The target is a heavy metal-binding domain-containing protein from Neolewinella.

Target sequence: MLTTTVDQLTTHHITQYLGVVSGSSIIGGEERGLLAAALGAAADGIPAPYERLEREARLRAMDHMRQQAELVGGQAIVGLQIKHELLDASRQITLVLALGTAVKLQGW

Starting antibody Fv, numbered sequentially along each chain: VH: QVQLQQSGAELVKPGASVKLSCKASGYIFIFAEMYWVKQRPGQGLEWIGEIRPQNGYTNFNEKFKSKATLTVDKSSSTAYMQLSSLTSEDSAVYYCTRYYDSFYWGQGTLVTVSA VL: DIQMTQSPASLSVSVGETVTITCRASENDDLFIAWYQQKQGKSPQLLVYADSFLADGVPSRFSGSGSGTQYSLKINSLQSEDFGSYYCQHYFGRPRTFGGGTKLEIK

Folding the sequences together gives this model.
Amino acid sequence: MLTTTVDQLTTHHITQYLGVVSGSSIIGGEERGLLAAALGAAADGIPAPYERLEREARLRAMDHMRQQAELVGGQAIVGLQIKHELLDASRQITLVLALGTAVKLQGW
Amino acid sequence: QVQLQQSGAELVKPGASVKLSCKASGYIFIFAEMYWVKQRPGQGLEWIGEIRPQNGYTNFNEKFKSKATLTVDKSSSTAYMQLSSLTSEDSAVYYCTRYYDSFYWGQGTLVTVSA
Amino acid sequence: DIQMTQSPASLSVSVGETVTITCRASENDDLFIAWYQQKQGKSPQLLVYADSFLADGVPSRFSGSGSGTQYSLKINSLQSEDFGSYYCQHYFGRPRTFGGGTKLEIK
Repeated sequence: MLTTTVDQLTTHHITQYLGVVSGSSIIGGEERGLLAAALGAAADGIPAPYERLEREARLRAMDHMRQQAELVGGQAIVGLQIKHELLDASRQITLVLALGTAVKLQGW
Repeated sequence: QVQLQQSGAELVKPGASVKLSCKASGYIFIFAEMYWVKQRPGQGLEWIGEIRPQNGYTNFNEKFKSKATLTVDKSSSTAYMQLSSLTSEDSAVYYCTRYYDSFYWGQGTLVTVSA
Repeated sequence: DIQMTQSPASLSVSVGETVTITCRASENDDLFIAWYQQKQGKSPQLLVYADSFLADGVPSRFSGSGSGTQYSLKINSLQSEDFGSYYCQHYFGRPRTFGGGTKLEIK
């Protein structure tokens, strides 16, 4: 599903705004690595193991958002935002949240 | 502690349907996707499909799309898989497995399709 | 659909040896690889997720590695409790395909 950070598409006409869709995932929940460590390394680069865990969590959050978009008949998502929220610093548990607006496109 | 308790073994006739259950405990049921996996005797693992209890979203391996139906009952934290039009090829152990940020497996349910 | 080609299909090895099992993906697109151990008559158990992270309680003699389309599970200093079947899976894309499995037998 086409997903973009911009709120309009130059290649397609939006015919309908279907509403906000969201998805979330956790880093460091039951057995996983730590988003806090990955973000703490931003000035010096993110260590490869934490980069892989963050990428998995981000893609999972986006996948959940796209599931919502599909269920409401969406053909694309515009205005994508990704947010990371520290839930428990001592256990390094971080929420990854994906937000966007599901839309219908002309000729789809 | 995460636990997935599956229903007991089934002996069924060809052409019938069977509904398997997977009762979850030890986590918040609506936060994790439930997958179903088939394993024929002496053979490997096949991913059947998934359901997300939060919103009822399903996705299937194309091979199983007309064979399996996935549902959940949020109030009992139970996932179900119905298998239809059973043949001998459907004789297998069926597992439920929970995905969130790790995988936990049920003990499996043996389904035997016999004339 | 992404296919996982796992090799070898079987191995006969002695306690103390080092074993490497490989999986090749048919495509290189946002793969995340898990490895499972299945002892006879039991459900699969997670060993490795996200290519190289060990699940809780898994001994350090197990390690996962790989990138692109090539992934491996390595068992150093094989123990008698390690025999059984091993499976890889890509678990982000759909269908979330398993490899064909590797039966590890003690010689």

All structures and outcomes here come from computation, not from experiment.

The first candidate combines heavy-chain R to N at position 52 and Y to S at position 57 with light-chain Y to F at position 49. Relative to the starting baseline, predicted binding is essentially unchanged. Heavy-chain position 52 trades a hydrogen bond to target H64 for one to Q67, while S57 loses target E70 and L71. In the light-chain framework, F49 lies against target E31 and L34 instead of R32. Gains and losses may cancel, and the edits are not kept.

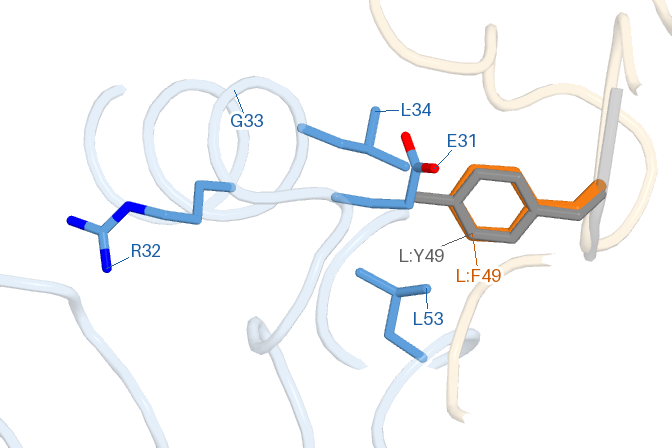
Light-chain Y to F at position 49, with the old side chain gray, the new one orange and target residues, including E31, R32 and L34, blue. Only one of the repeated predictions is pictured each time, with dashes for its possible hydrogen bonds; some don't hold up in repeat predictions, and the text doesn't count them.

Between the baseline and a candidate with light-chain A to Q at position 50, the better predicted binder is the baseline. The glutamine adds a hydrogen bond to target E56, but the pose shifts and heavy-chain contacts with target E31, Q67 and L71 disappear. This CDR-L2 site probably lacks room for the longer side chain.

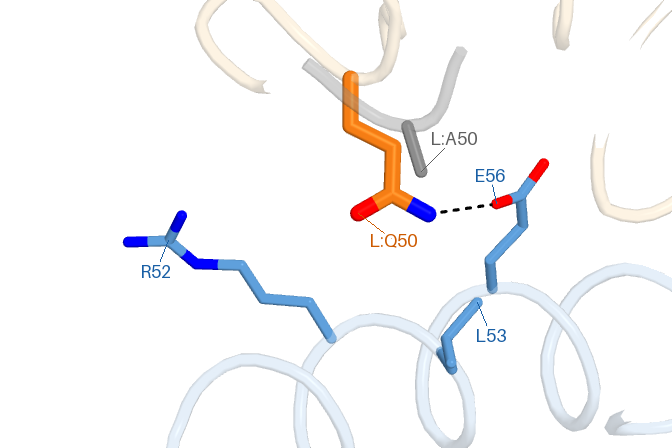
Light-chain A to Q at position 50, with target R52, L53 and E56.

Heavy-chain D to Y at position 101 would, on this prediction, weaken binding. The CDR-H3 aspartate hydrogen-bonds to the target loop backbone at G29 and E30. Tyrosine instead reaches target I26, E56, A57 and R60, and its heavy-chain neighbours Y99 and Y100 lose their hydrogen bonds to target R60, suggesting that the ring crowds them.

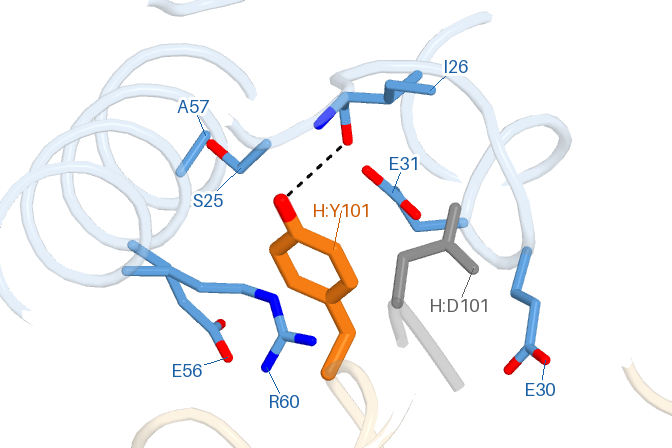
Heavy-chain D to Y at position 101, with target I26, E30, E56 and R60.

Under light-chain D to N at position 51 and Y to L at position 91, the interface is expected to become much weaker. In the baseline, D51 forms a salt bridge with target R52, and Y91 hydrogen-bonds to target E56. The edits remove the charge and the hydroxyl involved, but the candidate cannot be placed reliably, so its contacts are unknown.

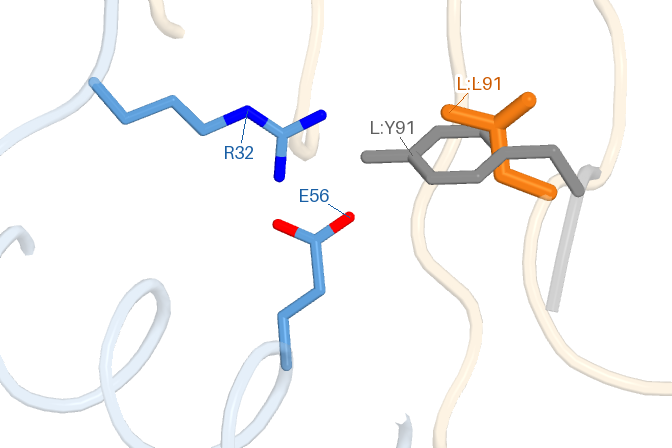
Light-chain Y to L at position 91, overlaid on the baseline pose, with target R32 and E56.

If heavy-chain Y to N at position 57 is paired with light-chain Y to L at position 91, predicted binding is far poorer. The baseline's heavy-chain Y57 touches target Q67, E70 and L71, and again no dependable pose emerges for comparison. Light-chain L91, shared with the previous candidate, is the likeliest cause, although it is not tested alone.

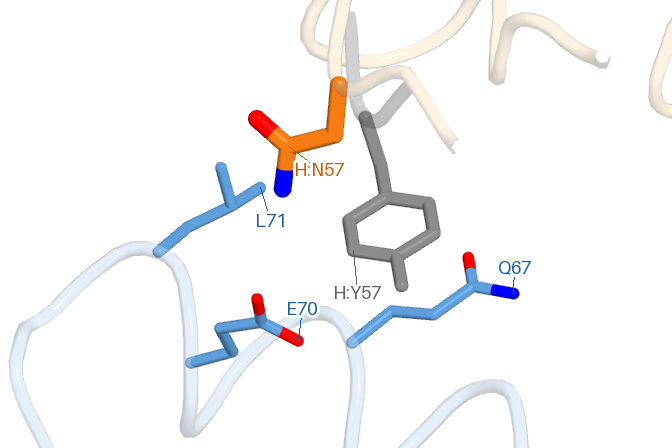
Heavy-chain Y to N at position 57, overlaid on the baseline pose, with target Q67, E70 and L71.

The next candidate carries heavy-chain Y to Q at position 100 and light-chain F to R at position 92. Predicted affinity improves. Heavy-chain Q100 preserves both the packing on target I26 and the bond from its own backbone to target R60, so a ring seems unnecessary there. Light-chain R92 stays against target L59 and adds a salt bridge to D63, despite the like charge of target R66 nearby. Neither edit can be credited separately, and both enter the baseline.

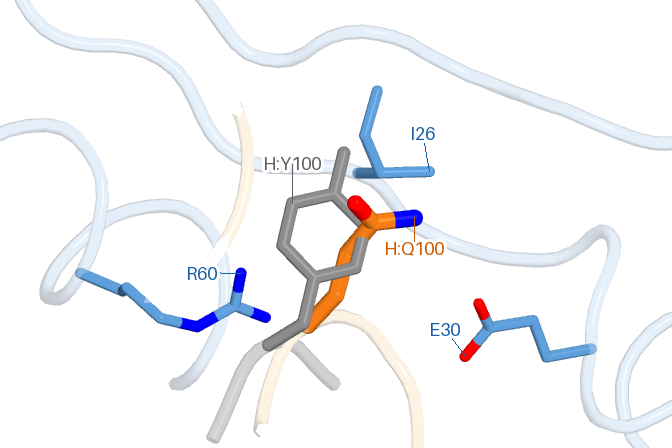
Heavy-chain Y to Q at position 100, with target I26, E30 and R60.

With heavy-chain Y to R at position 57 and S to Q at position 102, computed binding deteriorates relative to the new baseline. R57 keeps target Q67 but gives up E70 and L71, and Q102 loses the serine's hydrogen bond to target E31. The salt bridge between heavy-chain R98 and target E30 also breaks. New bonds to target R32 apparently fail to compensate.

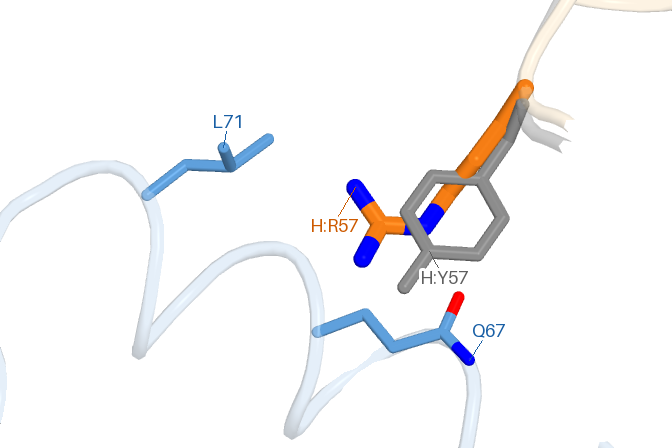
Heavy-chain Y to R at position 57, with target Q67 and L71 and the old binder overlaid on the new pose.

Another candidate has heavy-chain Y to S at position 57 and D to I at position 101, plus light-chain F to R at position 32. Of this design and the baseline, the baseline is predicted to bind better. Heavy-chain S57 only grazes target Q67, and I101 exchanges a bond to the target G28 backbone for packing on E31, L53 and E56. Light-chain R32 loses most of the ring's contact with the target helix at R52, R55, E56 and L59. The pose shifts, and any of the edits could contribute.

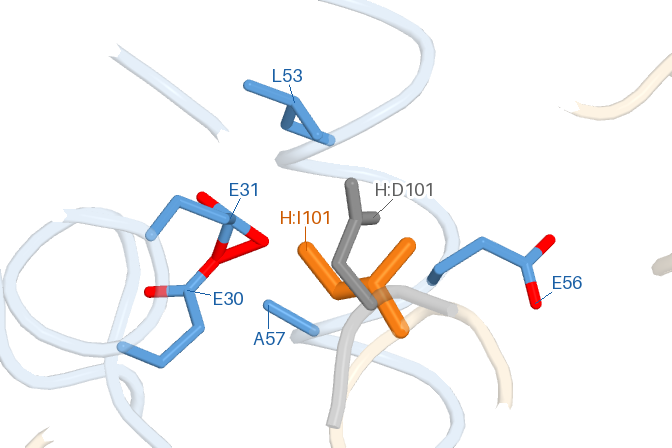
Heavy-chain D to I at position 101, with target E31, L53 and E56 and the old binder overlaid on the new pose.

Heavy-chain R to K at position 52 and N to D at position 55 would make little difference to modelled binding. K52 rests on target H64 as the arginine does, while D55 swaps contact with target L71 for hydrogen bonds to H64 and Q68. This looks like an even exchange within CDR-H2, and the baseline stands.

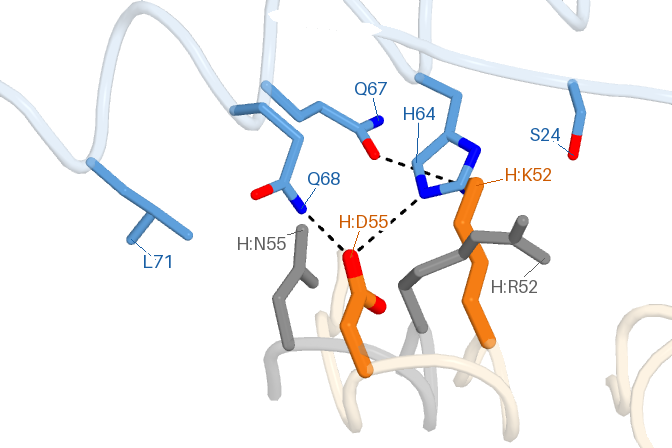
Heavy-chain R to K at position 52 and N to D at position 55, with target H64, Q68 and L71.

Under heavy-chain Y to P at position 99, the predicted interface becomes weaker. The tyrosine lies against target E56 and R60 and hydrogen-bonds to E56, whereas proline scarcely reaches R60. The backbone of heavy-chain Q100 also loses its bond to target R60, so proline may distort CDR-H3 as well as remove packing surface.

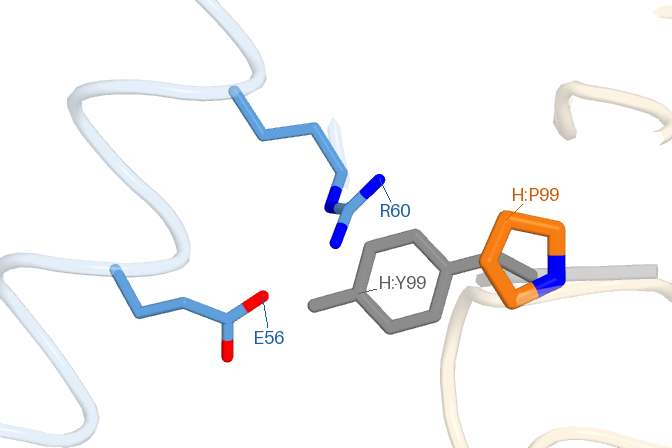
Heavy-chain Y to P at position 99, with target E56 and R60.

If light-chain F to Y at position 32 and F to M at position 53 are made, binding is expected to be comparable. Y32 adds hydrogen bonds to the target backbone at R52 and E56 but no longer covers R55 and L59. M53 keeps the nonpolar contact with target P49 and L53, which suggests that this patch does not require a ring. Neither edit is retained.

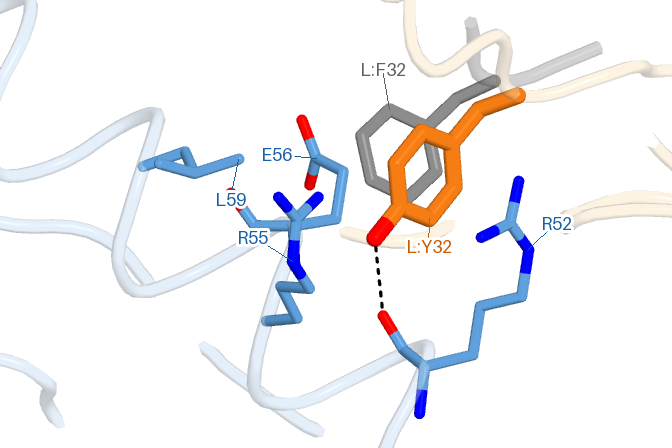
Light-chain F to Y at position 32, with target R52, R55, E56 and L59.

The next edit is heavy-chain D to E at position 101. Predicted affinity is roughly maintained. The longer acid keeps the bond to the target G28 backbone and adds packing on I27 and hydrogen bonds with E30, while heavy-chain Y99 loses its packing on target E56. The extra contacts bring no clear advantage, and the baseline keeps aspartate.

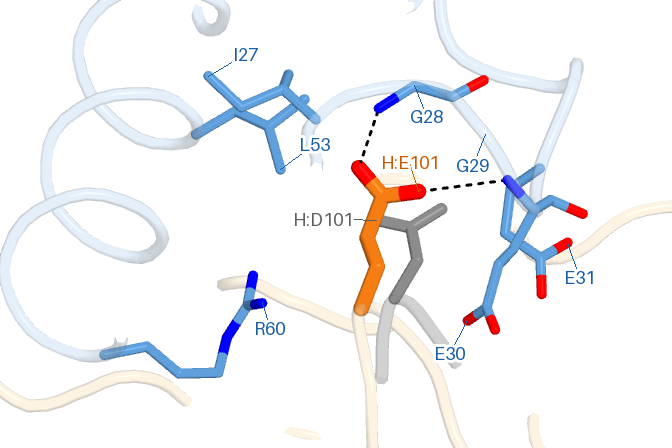
Heavy-chain D to E at position 101, with target I27, G28 and E30.

With heavy-chain R to Y at position 52, computed binding improves on the baseline. The arginine only rests against target H64, whereas tyrosine both packs there and forms a hydrogen bond. Heavy-chain N55 also gains a bond to target Q67. A rigid ring with a polar tip plausibly suits the histidine better than flexible arginine or lysine. The edit is carried forward.

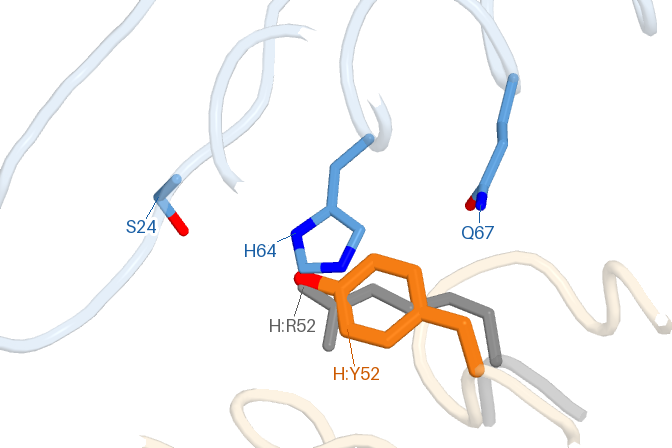
Heavy-chain R to Y at position 52, with target S24, H64 and Q67.

A further candidate joins heavy-chain Y to M at position 57 with light-chain F to I at position 32 and F to L at position 53. Neither it nor the baseline is clearly the better predicted binder. Heavy-chain M57 holds target Q67 and L71 but loses E70. Light-chain I32 touches only target E56, and light-chain L53 keeps target P49 and L53. New bonds from heavy-chain E33 and Y35 to target R60 may offset the reduced packing and lost CDR-H3 contacts. The baseline is unchanged.

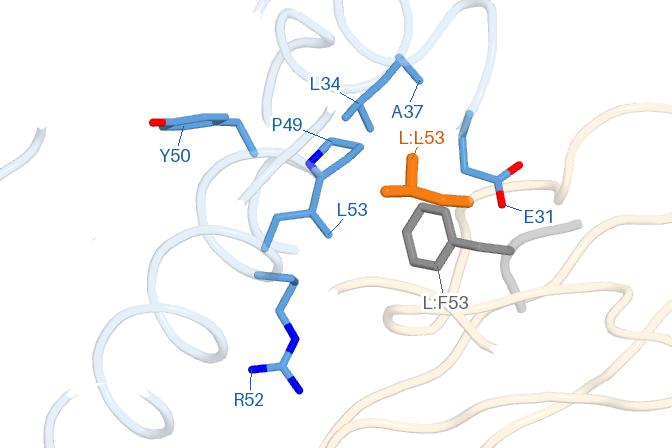
Light-chain F to L at position 53, with target P49, Y50 and L53.

Heavy-chain D to S at position 101 would, as modelled, leave binding about the same. Serine gives up the bond to the target G28 backbone, but it removes a negative charge beside target E30 and hydrogen-bonds to E30 and E31. These effects appear to balance, and the candidate is not adopted.

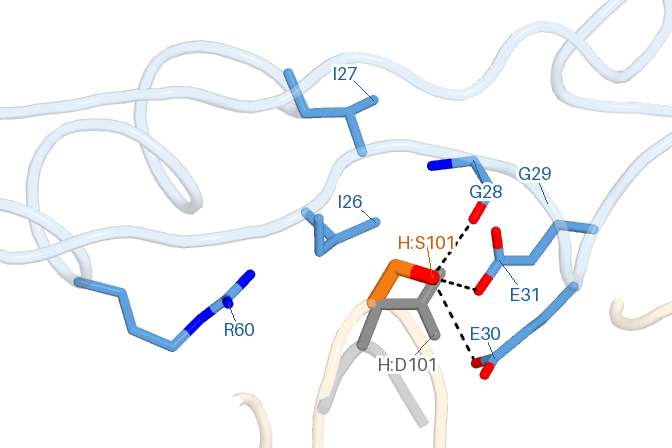
Heavy-chain D to S at position 101, with target G28, E30 and E31.

Under heavy-chain D to S at position 101 together with light-chain R to Y at position 92, the predicted interface is neither clearly stronger nor weaker. The serine again bonds to target E30 and E31. Light-chain Y92 stays on target L59 without the salt bridge to D63, implying that this bridge is dispensable. The baseline remains in place.

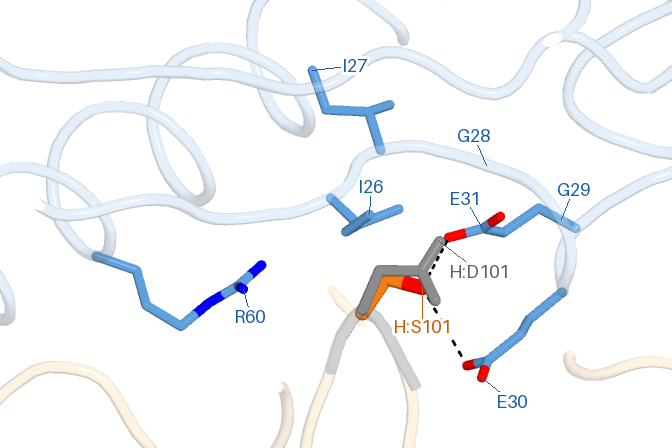
Heavy-chain D to S at position 101, beside the target stretch from I26 to E31.

If heavy-chain Y to F at position 99 and D to S at position 101 are combined with light-chain G to Y at position 93, binding is predicted to be better. Heavy-chain F99 keeps the packing on target E56 and R60 without the hydroxyl. Heavy-chain S101 bonds to target E30 and E31, and the backbone of neighbouring S102 gains a bond to target E30. Light-chain Y93 makes no lasting target contact, and R92 loses its salt bridge. Since the serine alone is neutral, the other edits or the combination presumably matter, but the contacts do not show how. All three are kept.

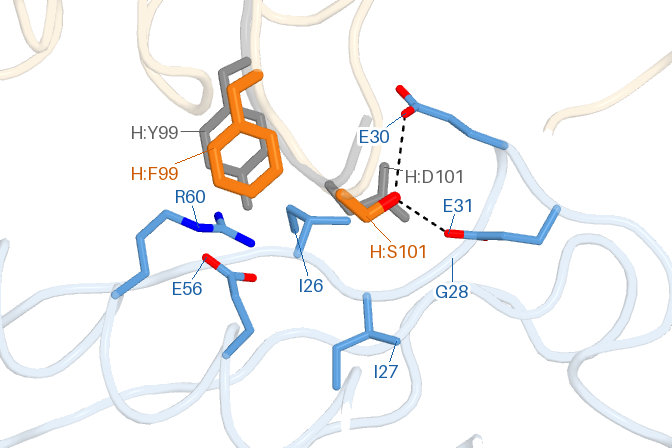
Heavy-chain Y to F at position 99 and D to S at position 101, with target E30, E31, E56 and R60.

This candidate is the best overall, with a confidently modelled interface and far better predicted binding than the start. It carries heavy-chain Y52, F99, Q100 and S101, and light-chain R92 and Y93.

Final sequence: VH: QVQLQQSGAELVKPGASVKLSCKASGYIFIFAEMYWVKQRPGQGLEWIGEIYPQNGYTNFNEKFKSKATLTVDKSSSTAYMQLSSLTSEDSAVYYCTRFQSSFYWGQGTLVTVSA VL: DIQMTQSPASLSVSVGETVTITCRASENDDLFIAWYQQKQGKSPQLLVYADSFLADGVPSRFSGSGSGTQYSLKINSLQSEDFGSYYCQHYRYRPRTFGGGTKLEIK

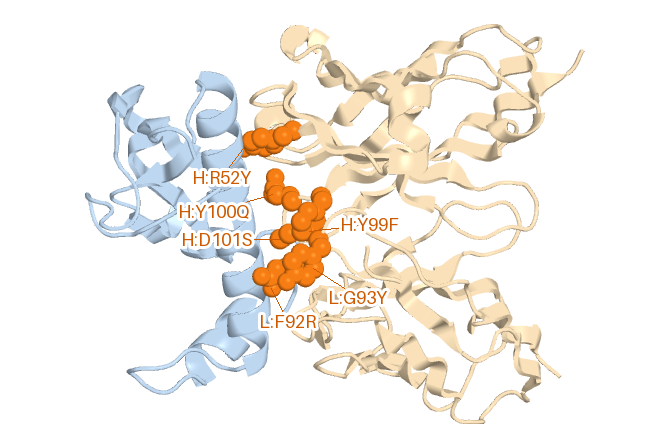
The final complex, with the target pale blue, the binder pale orange and side chains that differ from the start as orange spheres.

The predictions favor a binder that lays aromatic or other nonpolar side chains along the target's helical surface. On the heavy chain, these are Y52 against target H64, Y57 against target Q67, E70 and L71, and a ring at position 99 against target E56 and R60. On the light chain, F32 covers the target helix from R52 to L59, F53 meets target P49 and L53, and Y91 meets target E56. In combined edits, heavy-chain position 57 tolerates methionine, light-chain position 32 tyrosine or isoleucine, and light-chain position 53 methionine or leucine.

Around this packing, the favored design pairs heavy-chain R98 with target E30, light-chain D30 and D51 with target R52, and light-chain R94 with target D63. The acidic target loop at E30 and E31 is best met by compact polar residues, with serine at heavy-chain positions 101 and 102, although either acid is tolerated at 101. Heavy-chain Q100 and light-chain R92 and Y93 are supported only as parts of combinations.

The predictions argue against tyrosine at heavy-chain position 101, proline at heavy-chain position 99 and glutamine at light-chain position 50. Combined edits also cast doubt on isoleucine at heavy-chain position 101, arginine at light-chain position 32 and, most strongly, leucine in place of light-chain Y91.